User: What chemical problem does this site pose for a binder?

Advisor: The target, a PIN domain-containing protein from a Candidatus Lokiarchaeota archaeon, offers a helical surface crowded with lysines, arginines and glutamates, with a few leucines and aromatic rings among them. A binder has to cover the nonpolar parts without stranding the charges. Every structure and binding effect here is computed, not measured.

User: These are the sequences, the binder being a 90-residue minibinder.

Target: MKLLIDTCTWLKLEMLNEDKLFDPLKIYDWMAIEITHQVLKELEYYNCKSIKEEKTKINPIENKRIYKNALGLNFDEADASILSFGRKSKSYIIVSEDGALLEYARINNFTALQLIDLFRIYFQKGLIESRKLYHLVKYLRKKKNITKRKRKEILEYREKSQLF

Starting binder: MTLQEKLDEAEAKFLKDIDAAVEKIAAIGGLSKAEIEKLLFEEYINYTMAVFDIFDDFGQDDNDELEDAHEKRRVAKFKALRDKIVKQFQ

Here is the predicted structure of the unmutated complex.
């Protein structure tokens, strides 16, 4: 399984790094990390520092029909390029913070997660500590990057794993 | 209200909600350990969310040590209450 991470998620990883809450380099130790050329172009435009290009595979558009359909639904080129991998769900997990992208993925049975769901999985695997997950949830909720409903979902999981 | 006063108020409500849950458990009768624990956990989660909102409302980025200390205390308290209540209904 490989992570295909969109632009907004890289920018959120940069924010976490700048506030010394999470080092994005640690995701490279856990899973194979990939982007598209269109995502790379956006990361360069934003001068994003969280990506380590020498450890990141950069892909062309995979499914051109899905790409064009996504553009027709007003997704930008970077988001459409990420969605173009959606039918490779046995190989790729899409990571995104964009509600429209996540909803499109859900409707089409693409495997997609928010960043906080990825952190919950790493907590489940023992790769981040319970206390770190709590602080990540607190930070993302304070910045309004996750809903109160998502906060409750993740914290319920965390508390169950600690108490039972 | 001060931070501590708000936290004390949330704890008092949690303990009252636990007492109400115990009355419900007793009235239903025959609940399994898992069913009892689920009812108690629901009240603990409501308490935890209230505490999280209290710390968010005070808006201080350097409260992490206080939040961590409070979390350790509320987790320990809940585990003790849960174990006592489960034993009561065995």
């Amino acid at each position: 399984m490989k992570l295909l991470i969109d632009t907004c998620t890289w920018l959120k990883l940069e924010m976490l790094n700048e506030d010394k809450l999470f080092d994005p380099l640690k995701i490279y130790d856990w899973m194979a990390i990939e982007i598209t050329h269109q995502v790379l172009k956006e990361l360069e435009y934003y001068n994003c520092k969280s990506i380590k290009e020498e450890k990141t595979k950069i892909n062309p558009i995979e499914n051109k029909r899905i790409y064009k359909n996504a553009l027709g639904l007003n997704f930008d080129e970077a988001d459409a390029s990420i969605l173009s991998f959606g039918r490779k769900s046995k190989s790729y997990i899409i990571v995104s913070e964009d509600g429209a992208l996540l909803e499109y993925a859900r409707i089409n049975n693409f495997t997609a997660l928010q960043l906080i769901d990825l952190f919950r999985i790493y907590f489940q695997k023992g790769l981040i500590e319970s206390r770190k997950l709590y602080h990540l949830v607190k930070y993302l909720r304070k910045k309004k990057n996750i809903t109160k409903r998502k906060r409750k979902e993740i914290l319920e999981y965390r508390e169950k794993s600690q108490l039972f | 209200m001060t931070l501590q006063e708000k936290l004390d108020e949330a704890e008092a409500k949690f303990l009252k909600d636990i007492d109400a849950a115990v009355e419900k458990i007793a009235a239903i009768g025959g609940l399994s350990k898992a069913e009892i624990e689920k009812l108690l956990f629901e009240e603990y989660i409501n308490y935890t969310m209230a505490v999280f909102d209290i710390f968010d409302d005070f808006g201080q980025d350097d409260n992490d040590e206080l939040e961590d200390a409070h979390e350790k205390r509320r987790v320990a308290k809940f585990k003790a209450l849960r174990d006592k209540i489960v034993k009561q209904f065995q």

How are mutations judged?

Advisor: Each round is compared with the template, the best design so far. Mutated residues are always the binder's, and the partners they touch are the target's. The binder faces the site with its second helix, which includes positions 37 to 56, and its third, which includes 60 to 82.

User: The first round changes aspartate 61 to glycine. Asp61 forms a salt bridge with the target's Lys142. What happens?

Advisor: Predicted affinity is about the same, so the template stays. Gly61 only grazes Lys138. The lost bridge seems to be worth little, as is common for ion pairs exposed to water.

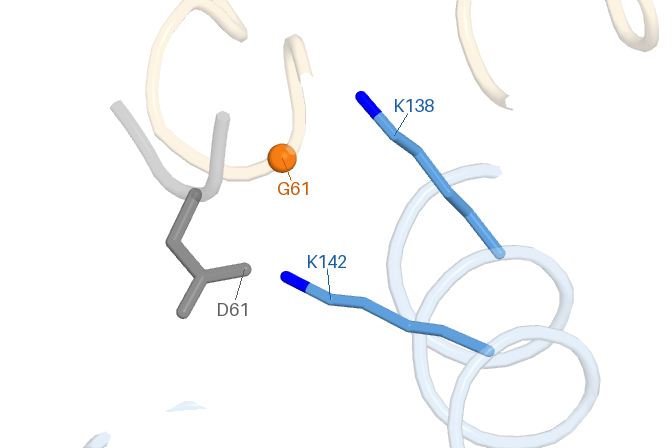
Aspartate 61 to glycine near Lys138 and Lys142, with the old side chain gray, the new one orange and target residues blue. The close-ups each come from a single predicted structure, whose polar contacts are dashed; only those that persist from model to model count as bonds in the text.

User: What about glutamate 37 to aspartate? Glu37 just brushes the target's Phe164.

Advisor: There is no real change in predicted affinity, and the mutation is dropped. Asp37 rests against Phe164, and the binder's Asp61 gains a backbone hydrogen bond with Lys138, but neither appears to add much.

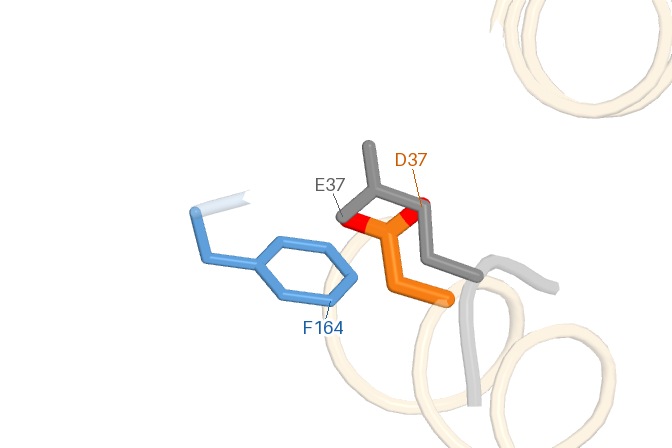
Glutamate 37 to aspartate, with the target's Phe164.

User: Next is asparagine 46 to aspartate, where Asn46 grazes the target's Lys152.

Advisor: The template stands, with predicted affinity essentially level. Asp46 touches Lys152 just as lightly and forms no salt bridge, so an opposite charge nearby is apparently not enough.

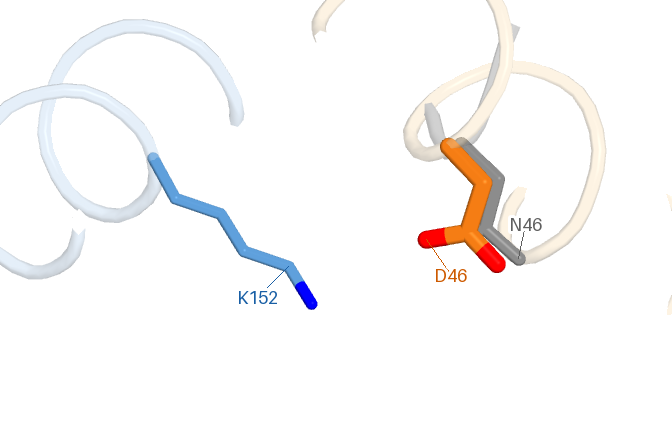
Asparagine 46 to aspartate, with the target's Lys152.

User: Arg82 hydrogen-bonds to the backbone of the target's Leu163. What does arginine 82 to glutamate do?

Advisor: Predicted affinity hardly moves, and the template is kept. The binder adopts a different pose, however, in which Glu82 pairs with Arg131. The tie therefore says little about the original hydrogen bond.

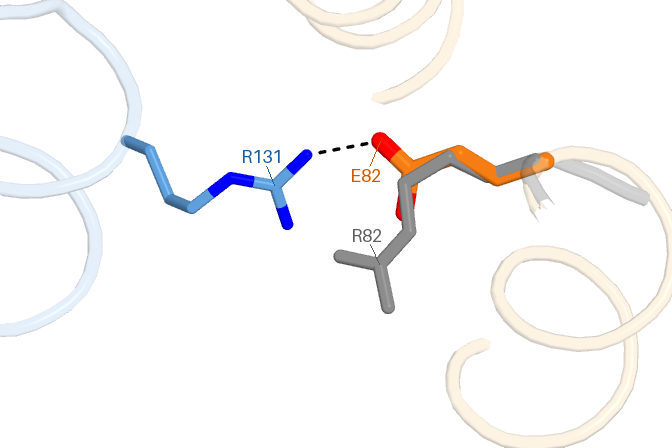
Arginine 82 to glutamate, with the target's Arg131 and the old binder laid onto the new pose.

User: And aspartate 64 to serine? Asp64 lies against the target's His135 and pairs with Lys138.

Advisor: This leaves predicted affinity about where it was, and it is not adopted. Ser64 makes no lasting contact with the target, which suggests that Asp64 is dispensable in this template.

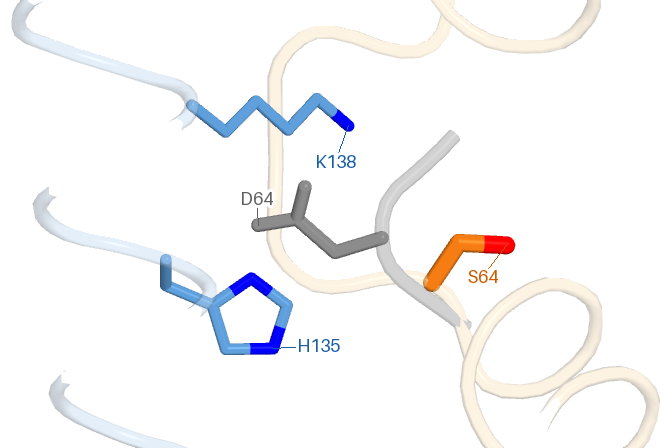
Aspartate 64 to serine, with the target's His135 and Lys138.

User: Now come isoleucine 45 to tyrosine, aspartate 64 to histidine and arginine 74 to phenylalanine together. Ile45 sits against Glu156 and Glu159, Asp64 meets His135 and Lys138, and Arg74 has no regular partner.

Advisor: Predicted affinity is far lower, and all are discarded. The binder cannot be placed reliably, so there are no new contacts to interpret, and no single mutation can be blamed.

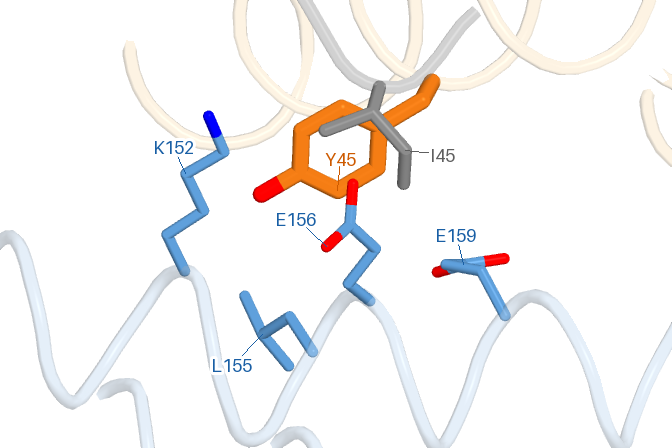
Isoleucine 45 to tyrosine, with the target's Lys152, Leu155, Glu156 and Glu159.

User: Another round combines aspartate 53 to glutamate, aspartate 64 to leucine and glutamate 71 to serine. Asp53 pairs with Lys148 and Arg151, and Asp64 with Lys138 beside His135. Glu71 pairs with Arg158 but lies close to the like-charged Glu159.

Advisor: The result is a tie in predicted affinity, so nothing carries forward. Glu53 keeps the Arg151 bridge, Leu64 leans on His135, and Ser71 scarcely reaches Arg158. Relief of the repulsion from Glu159 may offset the lost bridges, though the effects cannot be separated.

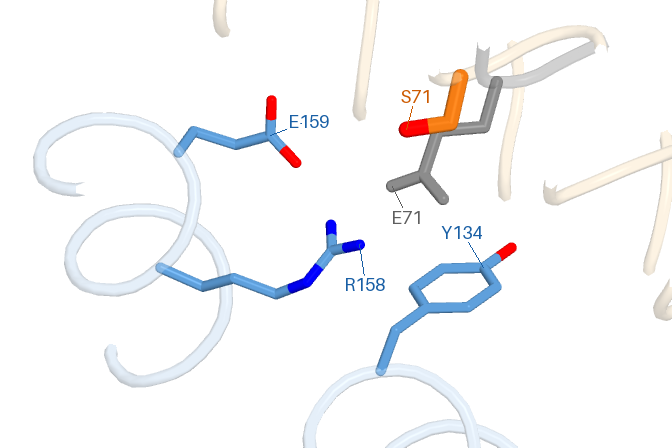
Glutamate 71 to serine, with the target's Tyr134, Arg158 and Glu159.

User: What of glutamine 60 to glutamate, aspartate 64 to glutamine and phenylalanine 78 to methionine? Gln60 brushes Lys142, Asp64 has its His135 and Lys138 contacts, and Phe78 rests on Leu163.

Advisor: Predicted affinity is comparable, and the starting design remains the template. Glu60 finds no steady partner, Gln64 hydrogen-bonds to His135, and Met78 still covers Leu163. Methionine plausibly does the same nonpolar job as the ring.

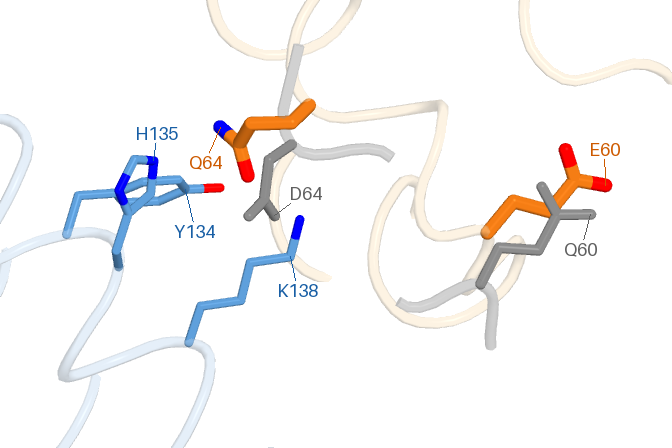
Aspartate 64 to glutamine and glutamine 60 to glutamate, with the target's Tyr134, His135 and Lys138.

User: Then asparagine 46 to valine, glutamate 71 to leucine and arginine 74 to leucine. Asn46 grazes Lys152, Glu71 bridges to Arg158 near Glu159, and Arg74 holds nothing steadily.

Advisor: The set is rejected, as predicted affinity is much lower. No dependable arrangement of the complex emerges. Putting several nonpolar groups near a charged surface could be costly, but the cause is unresolved.

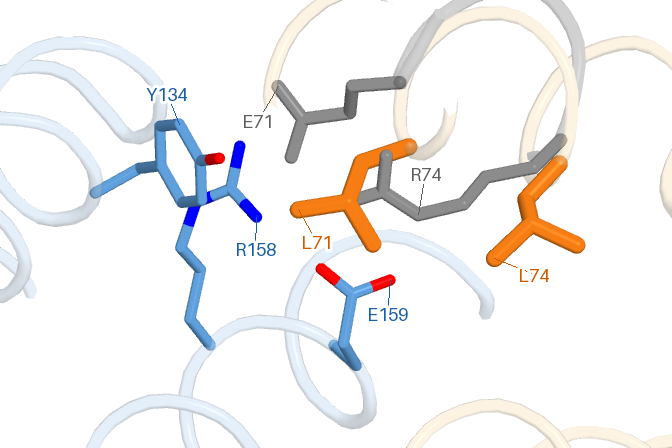
Glutamate 71 to leucine and arginine 74 to leucine, with the target's Tyr134, Arg158 and Glu159.

User: What about arginine 74 to tyrosine alone, again replacing a residue with no settled target contact?

Advisor: Predicted affinity is far higher, and this becomes the template. Tyr74 only skims Glu159, while the binder's Glu67 settles against Tyr134 and its Lys79 hydrogen-bonds to the backbone of Gln162. Both of those contacts also appear in a round that tied, so the contacts do not explain the gain. Phenylalanine and leucine at 74 came with other mutations, leaving it open whether the hydroxyl matters.

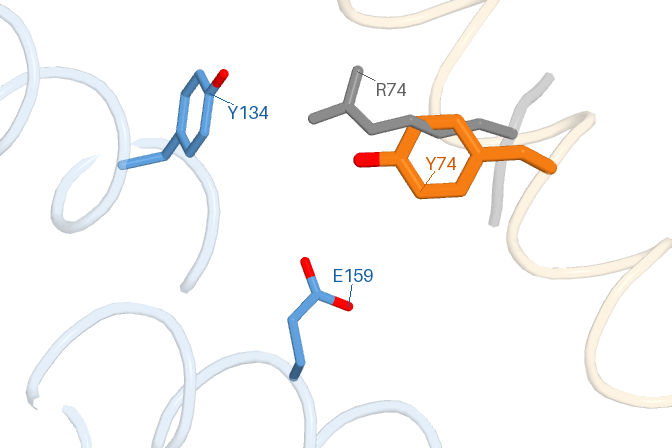
Arginine 74 to tyrosine, with the target's Tyr134 and Glu159.

User: On that template comes methionine 49 to glutamine. Met49 lies against the target's Lys152 and Leu155.

Advisor: Here predicted affinity is lower, so Met49 stays. Gln49 hydrogen-bonds to Arg151 and still touches Lys152, but gives up Leu155, and the binder's Glu67 loses its packing with Lys138. In this setting, the hydrogen bond probably does not repay the lost nonpolar contact.

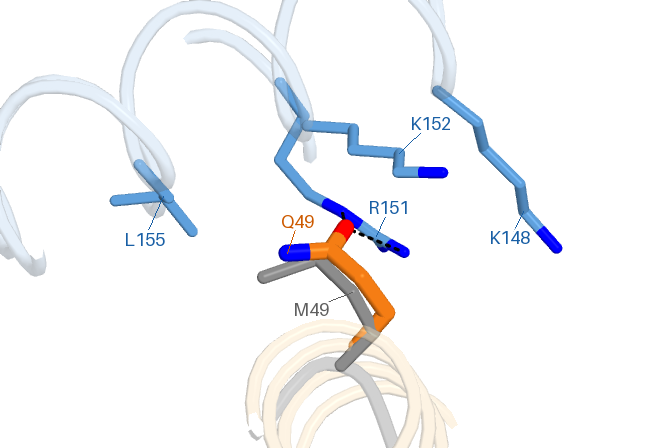
Methionine 49 to glutamine, with the target's Lys148, Arg151, Lys152 and Leu155.

User: Asp68 lies against the target's Arg131 and forms a salt bridge with it. How does aspartate 68 to asparagine fare?

Advisor: It gives higher predicted affinity and joins Tyr74 in the template. Asn68 stays against Arg131 without the charge, while the binder's Asp64 now pairs with Arg131 and hydrogen-bonds to His135. Thinning a cluster of acids may let the remaining ones sit better.

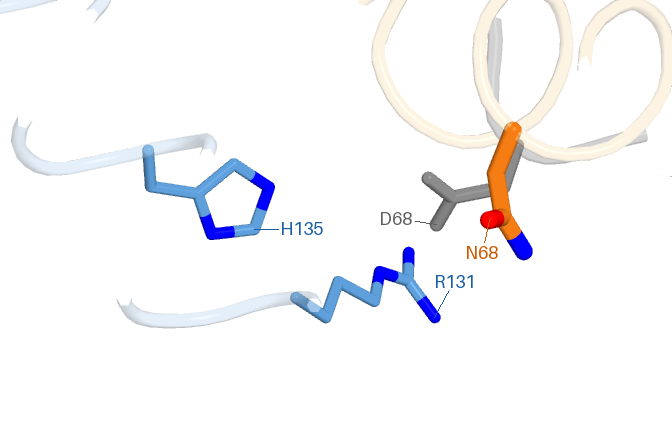
Aspartate 68 to asparagine, with the target's Arg131 and His135.

User: Next, phenylalanine 41 to tyrosine. Phe41 nestles among the target's Glu156, Glu159, Lys160 and Leu163.

Advisor: Predicted affinity is far lower, and Phe41 is retained. The binder has no trustworthy placement. The ring may fit so closely against Leu163 and the carbon stems of the charged residues that a hydroxyl cannot be accommodated.

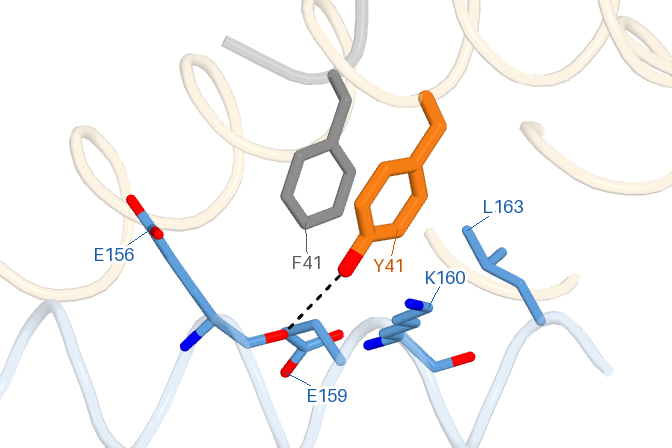
Phenylalanine 41 to tyrosine, with the target's Glu156, Glu159, Lys160 and Leu163.

User: Now isoleucine 45 to phenylalanine, methionine 49 to glutamine and glutamate 67 to aspartate. In this template Ile45 touches Lys152, Glu156 and Glu159, and Met49 touches Arg151, Lys152 and Leu155. Glu67 hydrogen-bonds to Tyr134 and pairs with Lys138.

Advisor: With these, predicted affinity is higher, and all enter the template. Phe45 keeps isoleucine's partners and adds Leu155, Gln49 hydrogen-bonds to Arg151, and Asp67 holds Tyr134 while switching its salt bridge to Arg131. Since Gln49 alone lowered predicted affinity, Phe45 may compensate by covering Leu155, but no mutation can be credited individually. Tyrosine at 45 was also part of a set, so the two rings cannot be compared directly.

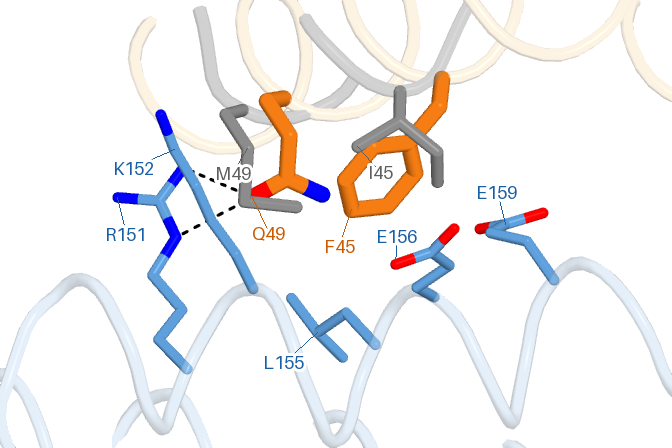
Isoleucine 45 to phenylalanine and methionine 49 to glutamine, with the target's Arg151, Lys152, Leu155, Glu156 and Glu159.

User: What about phenylalanine 41 to leucine? Phe41 still meets Glu156, Glu159, Lys160 and Leu163.

Advisor: The template is unchanged, because predicted affinity is much lower. Leu41 only brushes Leu163, and the binder's Phe45 loses Lys152, Leu155 and Glu159. Taken with the tyrosine result, this suggests the spot needs a large ring without a polar tip, which may also seat the neighboring part of the helix.

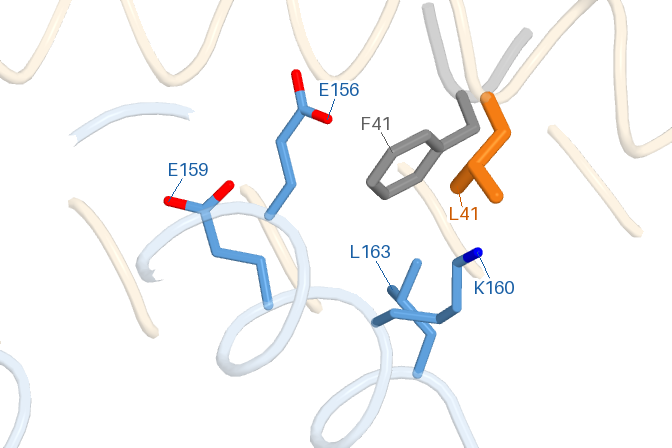
Phenylalanine 41 to leucine, with the target's Glu156, Glu159, Lys160 and Leu163.

User: Which design is best overall?

Advisor: The one carrying Phe45, Gln49, Asp67, Asn68 and Tyr74. Its predicted affinity is far higher than the starting binder's, and its interface is modelled with confidence.

Final binder: MTLQEKLDEAEAKFLKDIDAAVEKIAAIGGLSKAEIEKLLFEEYFNYTQAVFDIFDDFGQDDNDELDNAHEKRYVAKFKALRDKIVKQFQ

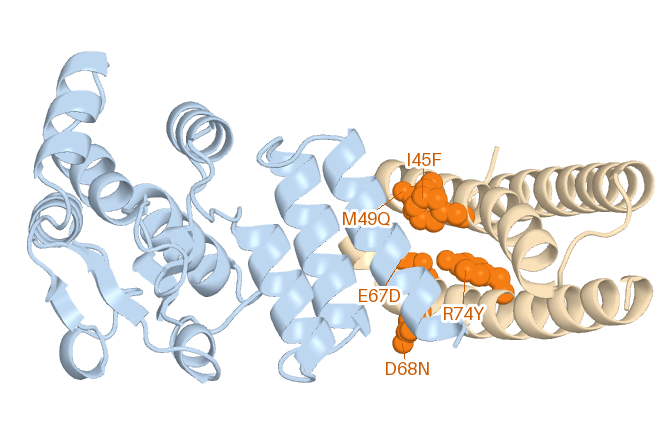
The whole final complex, with the target pale blue, the binder pale orange and side chains that differ from the start as orange spheres.

User: So what does this target want from a binder?

Advisor: The predictions favor a row of aromatic side chains on the binder's second helix. Phe41 lies against the target's Leu163 and neighboring charged residues, Phe45 reaches Leu155, and Phe52 spans Tyr134, Lys138, Arg151 and Leu155, although position 52 was never varied. The binder's Tyr44 and Phe78 add cover on Leu163, with methionine apparently acceptable at 78. Tyrosine is strongly favored at 74, for reasons the contacts leave unclear.

Around this core, they favor polar partners: the binder's Gln49 and Asp53 at the target's Arg151, and acids at 64 and 67 with a neutral amide at 68 around Arg131. Salt bridges at the edges often look expendable, and adding charge is no assurance of a gain. The predictions argue against shrinking Phe41 or giving it a hydroxyl, against leaving Leu155 uncovered, and, less specifically, against swapping several polar residues for nonpolar or aromatic ones at once.